Student: The target is the ribonuclease P protein component from Cytophagales: MSQTFKKYERLCHKKVIESLFDRGNPLNKSFAVYPIRVIYQKTEKEQLAPKVLFSVSKRSFKKAVDRNLLKRRLREAYRLHKSLVSNPQLNIVFLYTPRVETSYQEIEKAMVSILQRIQ

The starting binder is a nanobody: EVQLVESGGGLVQPGGSLRLSCAASGFDISFFAMGWFRQAPGQEREFVALISSDGGSTDYSDSAKGRFTISRDNAKNTVYLQMNSLKPEDTGVYFCAAERLDYDDDDADESYYWGQGTQVTVSS

In silico complex, binder last:
């Protein structure tokens, strides 16, 4: 199902995650569309779909329920619109940047804009 | 690999000042909230200060407010803690920390990358 979010789409390998914020790596790109900052890289490794991570700061949101809500909004927005990304050879981190909750509609609008740009 | 190296600790008299530095290598601190924690002998590690990834907000423990200032220089990949009006109770090992991006809420015990620490001793 094209709008599901499968385990193989999860970016979970620690060394790969760390490589996305490696200084001076020319393959890494980042930009922001409020309330999201995205970091991504092209990978030579064959994969079925982009691998993604959703991150919410513990210091910004001290209650786990608040962090889980925002992570679910990020994931839902990505799941519904991921077909906008045609290249499966991407590793992507979505960072929620503000210290206040934003609506699903704001998150979704930003996600669509981001996914259109990282073609 | 994420590496954090603290420096600037030492022995200082009460009322004195120290500036701690934390140099990061192997990663770009502009993606991370950065902080300082400290640990006195026989005590648990305690929060001192945190600065957001963009530098737009800071957070301090009650004991640090008004005396300590956290700052960051992303171009130098470095975080600082300016400590003024030091007191004997500020004595301890000071650790630089970077908030992990890849934690799960259920695995929150590993919330930070940690430095090795630098000793601060406030004594007459």
């Amino acid at each position: 199902m094209s709008q599901t979010f499968k385990k193989y789409e999860r970016l979970c390998h620690k060394k790969v995650i760390e490589s996305l914020f490696d200084r001076g790596n020319p393959l890494n790109k980042s930009f922001a569309v409020y309330p999201i900052r995205v970091i991504y890289q092209k990978t030579e490794k064959e994969q079925l779909a982009p691998k993604v991570l959703f991150s919410v700061s513990k210091r910004s949101f001290k209650k786990a329920v608040d962090r889980n809500l925002l992570k679910r909004r990020l994931r839902e927005a990505y799941r519904l619109h991921k077909s906008l990304v045609s290249n499966p050879q991407l590793n992507i981190v979505f960072l929620y940047t503000p210290r206040v909750e934003t609506s699903y509609q704001e998150i979704e609008k930003a996600m669509v804009s981001i996914l259109q740009r990282i073609q | 690999e994420v590496q954090l190296v603290e420096s600037g600790g030492g022995l200082v008299q009460p009322g004195g000042s120290l500036r701690l530095s934390c140099a990061a290598s192997g990663f770009d601190i502009s993606f991370f909230a950065m902080g300082w924690f400290r640990q006195a002998p026989g005590q648990e590690r305690e929060f001192v200060a945190l600065i957001s990834s963009d530098g737009g907000s800071t957070d301090y423990s009650d004991s640090a407010k008004g005396r300590f200032t956290i700052s960051r220089d992303n171009a130098k990949n470095t975080v600082y803690l300016q400590m003024n009006s030091l007191k004997p109770e500020d004595t301890g090992v000071y650790f630089c920390a970077a908030e992990r991006l890849d934690y799960d809420d259920d695995d929150a015990d590993e919330s930070y990358y940690w430095g090795q620490g630098t000793q601060v001793t406030v004594s007459s």

How does it sit, numbering each chain sequentially?

Tutor: All structures and binding effects here are computed, with nothing measured. The binder's Phe27, Phe31 and Phe32 in CDR1 and Leu101 in CDR3 gather around target Phe21. Binder Asp59 forms a salt bridge with target Arg59, and binder Asp105 with target Arg67 and Lys71.

Student: Binder Arg100 lies near target Lys14, Leu101 touches target Phe21, Leu95 and Ser55, and Tyr113 hydrogen-bonds to target Glu18. Is complex formation favoured or disfavoured by R100S, L101Q and Y113R?

Tutor: Disfavoured, in the prediction, and no reliable pose emerges. Making the leucine polar may cost more than relieving the repulsion near target Lys14 gains.

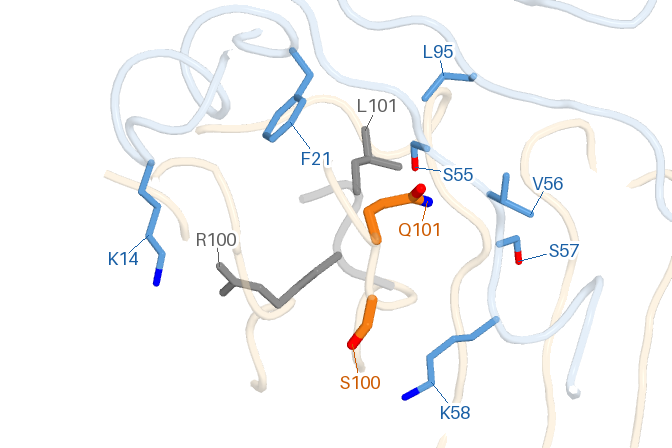
L101Q and R100S are overlaid on the earlier pose near target Lys14, Phe21 and Leu95, with old side chains gray, new ones orange and target residues blue. In every panel, a dashed line is a polar contact in that particular model; the discussion ignores those that don't recur across predictions.

Student: Binder Phe32 touches target Phe21, Asp59 pairs with target Arg59, and Asp104 has no steady partner. What do F32W, D59L and D104S do to affinity?

Tutor: They greatly reduce predicted affinity, leaving the placement uncertain. Leucine cannot form the salt bridge, and tryptophan may crowd the aromatic cluster.

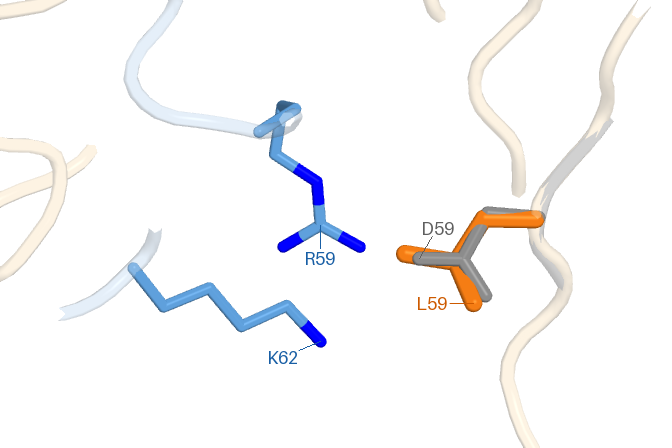
D59L is overlaid on the earlier pose beside target Arg59 and Lys62.

Student: Suppose D59Q and S111Q were introduced, changing that same aspartate and a serine that hydrogen-bonds to target Lys58. What would happen?

Tutor: Binding is expected to weaken sharply. There is no dependable pose, but glutamine's polarity may be a poor substitute for a negative charge.

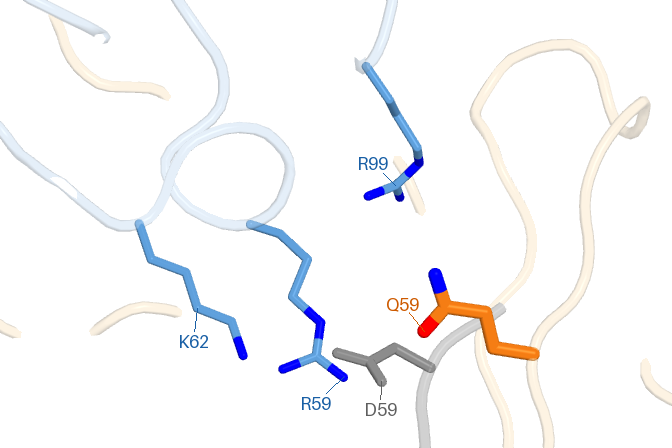
D59Q appears with target Arg59, Lys62 and Arg99.

Student: Binder Phe27, Phe31 and Phe32 share target Phe21, and Phe31 also meets the target's Ser30, Arg37, Ile39 and Leu95. What is the effect of F27R, F31M and F32L, briefly?

Tutor: Strongly negative for predicted binding, with no settled pose. Removing these rings together probably dismantles the hydrophobic cluster.

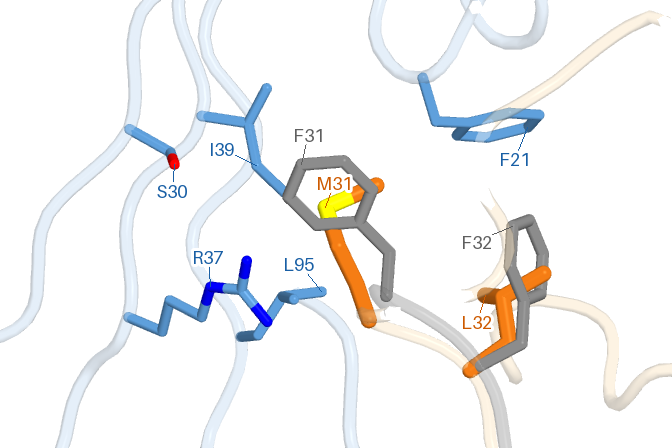
F31M and F32L are overlaid on the earlier pose near target Phe21, Ile39 and Leu95.

Student: Binder Ser57 hydrogen-bonds to target Arg99, Asp59 has its salt bridge, and Glu110 grazes target Lys14. Do S57T, D59S and E110D impair binding?

Tutor: Yes, modelled binding suffers badly, and the pose is unresolved. Losing Asp59 again suggests its charge matters here, although it never changes alone.

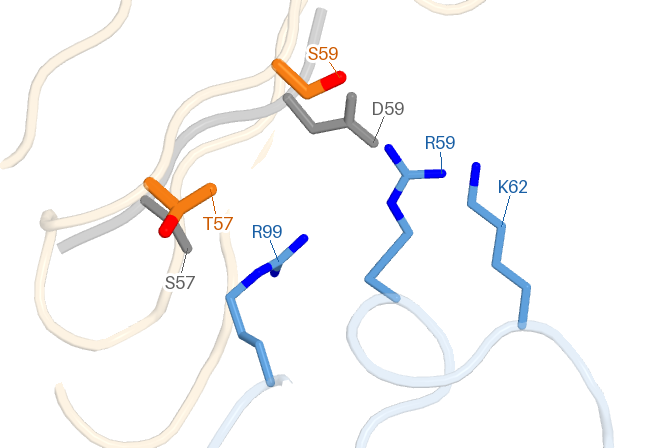
S57T and D59S appear with target Arg59, Lys62 and Arg99.

Student: Binder Gly26 brushes target Asp22, Ser52 has no stable contact, and Ser57 bonds to target Arg99. Do G26V, S52G and S57N favour or disfavour the complex?

Tutor: They are predicted to favour it, and this mutant becomes the current lead. Val26 rests against target Asp22 and makes a backbone hydrogen bond with target Arg23. Asn57 stays against target Arg99 and gains a backbone hydrogen bond to target Arg59, which Gly52 skims. These gains may outweigh the lost contacts of binder Phe47 with target Arg59 and binder Ala75 with target Arg23.

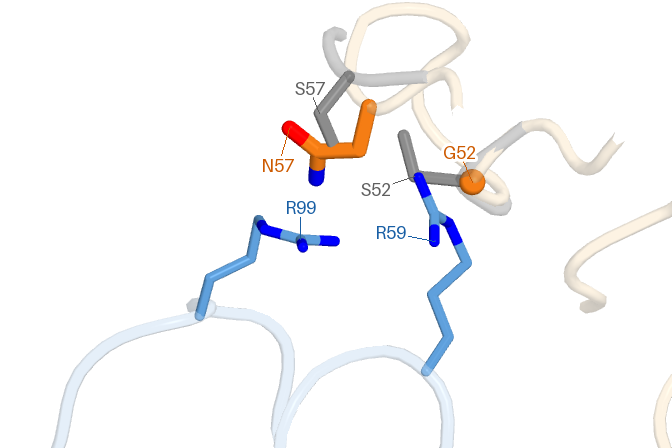
S57N and S52G appear with target Arg59 and Arg99.

Student: In this lead, Leu50 touches target Arg59, and Glu99 hydrogen-bonds to the target's Ser57 and Arg59 backbone. Binder Asp102 now forms salt bridges with target Arg67 and Lys71. What do L50H, E99R and D102N do to affinity?

Tutor: Computed affinity falls steeply, without a trustworthy pose. Reversing one negative charge and erasing another probably suits this basic surface poorly.

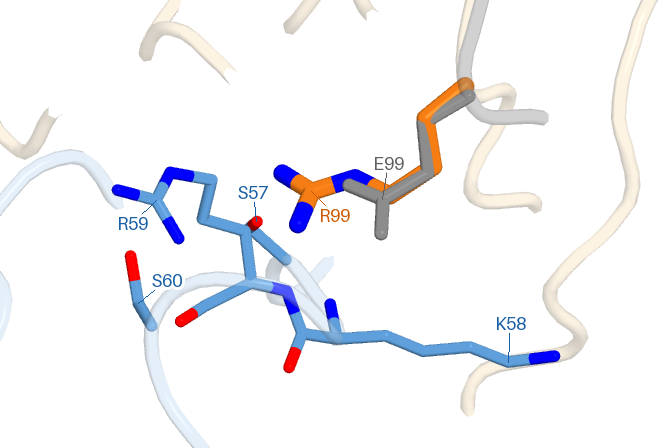
E99R is overlaid on the earlier pose near target Ser57, Lys58 and Arg59.

Student: Binder Ser30 hydrogen-bonds to target Arg37, and Leu101 lies against target Phe21 and Leu95. What would happen with S30E and L101Y?

Tutor: Binding would probably weaken, according to the model. Glu30 gains a salt bridge with target Arg37, but Tyr101 leaves target Phe21 and lies against the target's Ser55, Ser57 and Leu95. The pose shifts, restoring binder Ala75's bond while its Val26, Phe31 and Asn57 lose contacts. Tyrosine may be too bulky here.

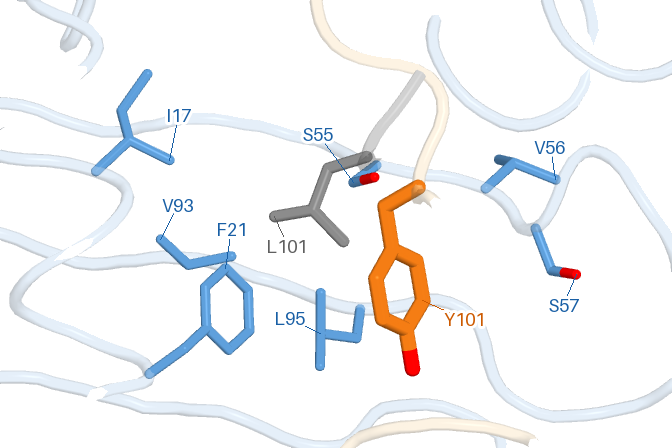
L101Y appears with target Phe21, Ser55, Ser57 and Leu95.

Student: S30W replaces the same serine facing target Arg37, and D106Y an aspartate with no regular partner. Their effect, in short?

Tutor: Very negative, as predicted binding goes, with no clear placement. Tryptophan might crowd target Arg37, or the lost charge might matter at a distance.

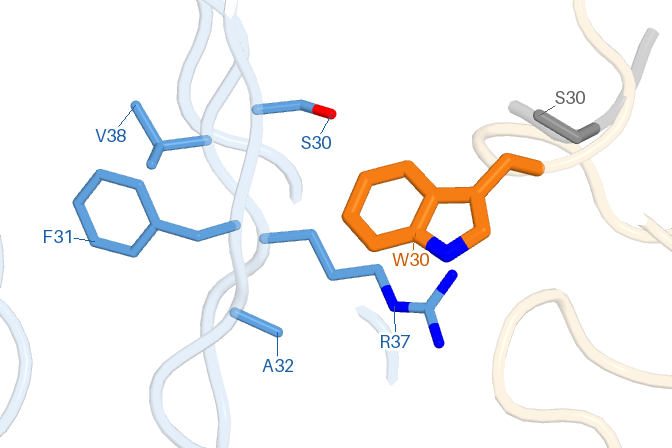
S30W appears with the target's Ser30, Ala32 and Arg37.

Student: Binder Val26 contacts target Asp22 and Arg23, while Tyr103 rests on target Ile17 and Leu53. Do V26G and Y103F impair binding?

Tutor: Yes, severely in the prediction, and no convincing pose remains. Glycine may loosen CDR1, though the missing tyrosine hydroxyl could also contribute.

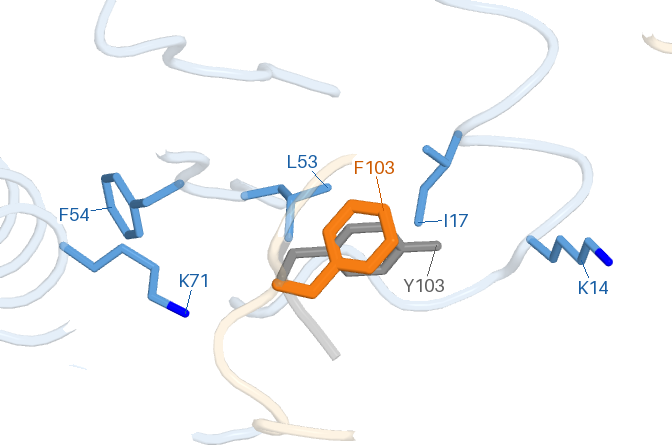
Y103F appears with target Ile17, Leu53 and Lys71.

Student: Binder Ser30 bonds to target Arg37, and Leu50 leans on target Arg59. Is association favoured by S30K and L50V?

Tutor: It is computed to be heavily disfavoured, with the geometry uncertain. Lysine may repel target Arg37, and valine may fall short of target Arg59.

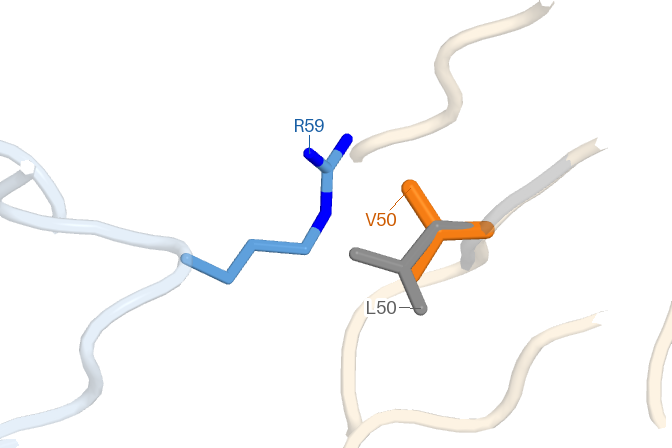
L50V is overlaid on the earlier pose beside target Arg59.

Student: Binder Ile51 grazes target Arg59, Leu101 meets target Phe21 and Leu95, and Asp106 has no steady contact. How do I51Q, L101S and D106A affect affinity?

Tutor: They lower predicted affinity greatly. The pose is unreliable, but a small polar serine would plausibly leave the hydrophobic patch poorly covered.

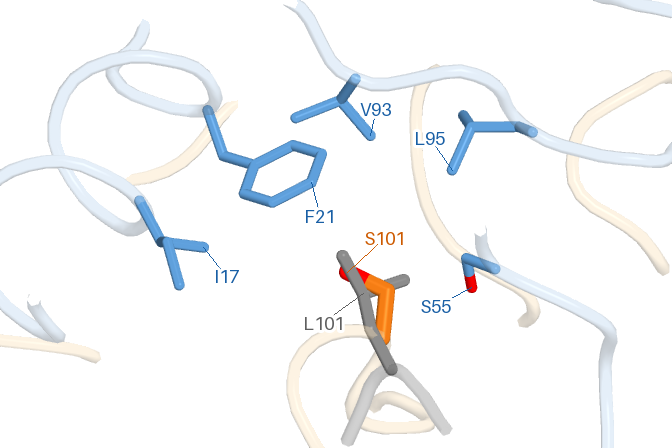
L101S appears with target Ile17, Phe21 and Leu95.

Student: Binder Ala33 only just reaches target Arg59, and Ser53 has no lasting contact. Suppose A33H and S53P were introduced?

Tutor: Binding is expected to improve, and both substitutions join the current lead. His33 hydrogen-bonds to target Ser57 and lies against target Arg59, although binder Asn57 loses its backbone bond to that arginine. Pro53 has no steady partner. The histidine's reach is a plausible explanation, but proline might also help by stiffening CDR2.

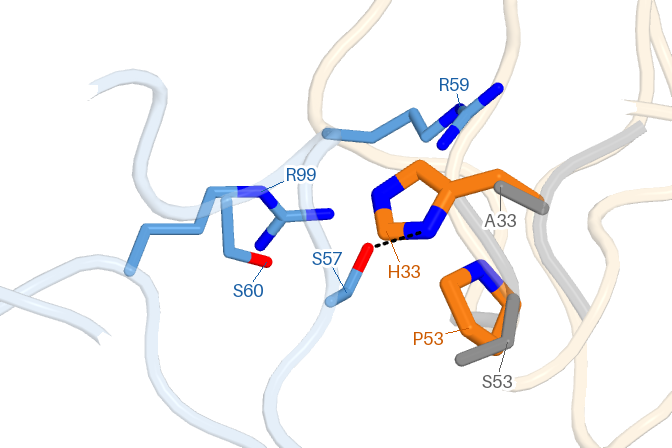
A33H and S53P appear with target Ser57, Arg59 and Arg99.

Student: Binder Gly52 now lacks a steady contact, and Tyr113 hydrogen-bonds to target Glu18. What is the effect of G52D and Y113T?

Tutor: Neutral for predicted binding, so the current lead stays. Thr113 loses the bond, Asp52 brushes target Arg99, and binder Asp59 gains a salt bridge to that arginine. Loss and gain may cancel.

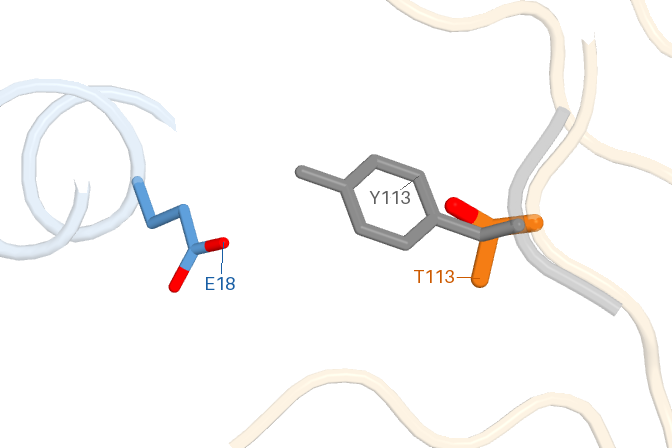
Y113T appears with target Glu18.

Student: Binder Phe31 nestles into the patch around target Phe21, and Asp102 pairs with target Arg67 and Lys71. Do F31S and D102N impair binding?

Tutor: Yes, the predicted loss is large. Both new residues only skim their sites, and binder Ser30 loses its backbone bond to target Arg37. The missing ring and salt bridges could each contribute.

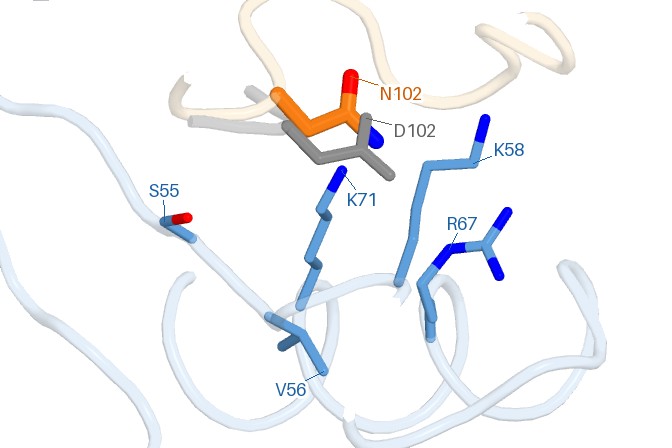
D102N appears with target Lys58, Arg67 and Lys71.

Student: Binder Asp28 contacts target Phe21 and Arg23, His33 contacts target Ser57 and Arg59, and Asp54 grazes target Arg99. Is complex formation favoured or disfavoured by D28E, H33D and D54W?

Tutor: Strongly disfavoured, in the model. Glu28 adds a salt bridge to target Arg23, Asp33 keeps the histidine's partners, and Trp54 meets target Thr97. Yet the binder's Val26, Ser30 and Glu99 lose contacts with the target's Asp22, Arg37 and Ser57, respectively. Local gains seem to disturb the wider fit.

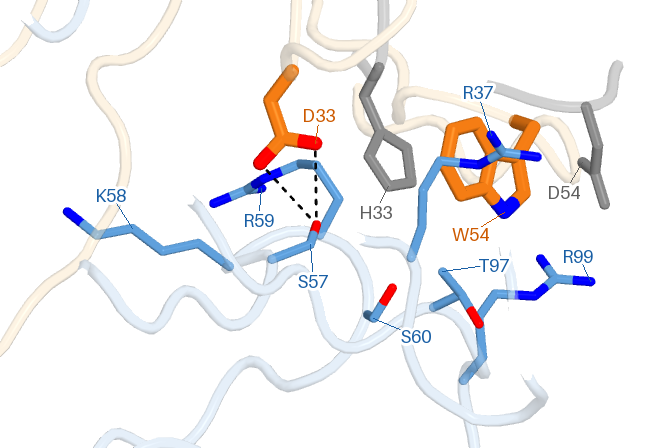
H33D and D54W appear with target Ser57, Arg59, Thr97 and Arg99.

Student: Which design is best overall?

Tutor: The one carrying G26V, A33H, S52G, S53P and S57N: EVQLVESGGGLVQPGGSLRLSCAASVFDISFFHMGWFRQAPGQEREFVALIGPDGGNTDYSDSAKGRFTISRDNAKNTVYLQMNSLKPEDTGVYFCAAERLDYDDDDADESYYWGQGTQVTVSS

Its predicted binding is far better than the starting design's, with moderate confidence in the interface.

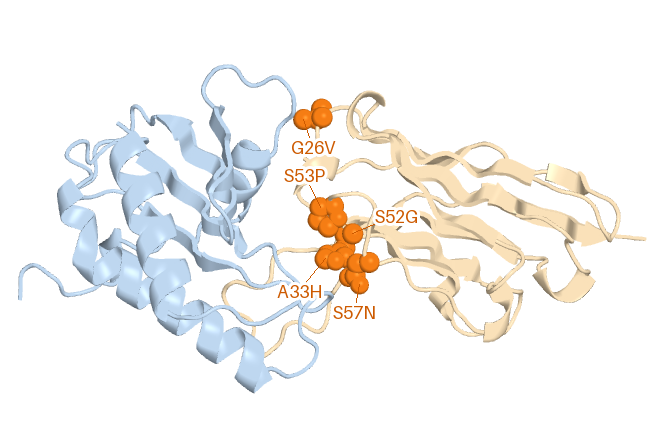
The final complex has the target pale blue, the binder pale orange and the side chains that differ from the start as orange spheres.

Student: What does this target want from a binder?

Tutor: The predictions favour a hydrophobic centre with polar and acidic surroundings, though grouped substitutions leave individual roles inferred. Binder positions 27, 31 and 32 suit aromatic rings, and 101 a leucine, around target Phe21, while Tyr103 covers target Ile17 and Leu53. An acid at binder position 102 complements target Arg67 and Lys71. The binder's His33 and Glu99 hydrogen-bond to target Ser57 and join Leu50 against target Arg59. At the edges, binder Val26 meets target Asp22 and Arg23, and Asn57 meets target Arg99.

The predictions also favour keeping binder Ser30 small and retaining Asp59, though the latter has no steady contact in the final pose. They argue against stripping the central rings, putting polar residues at 101, removing acids that face the basic surface, or adding a salt bridge at the expense of the surrounding fit.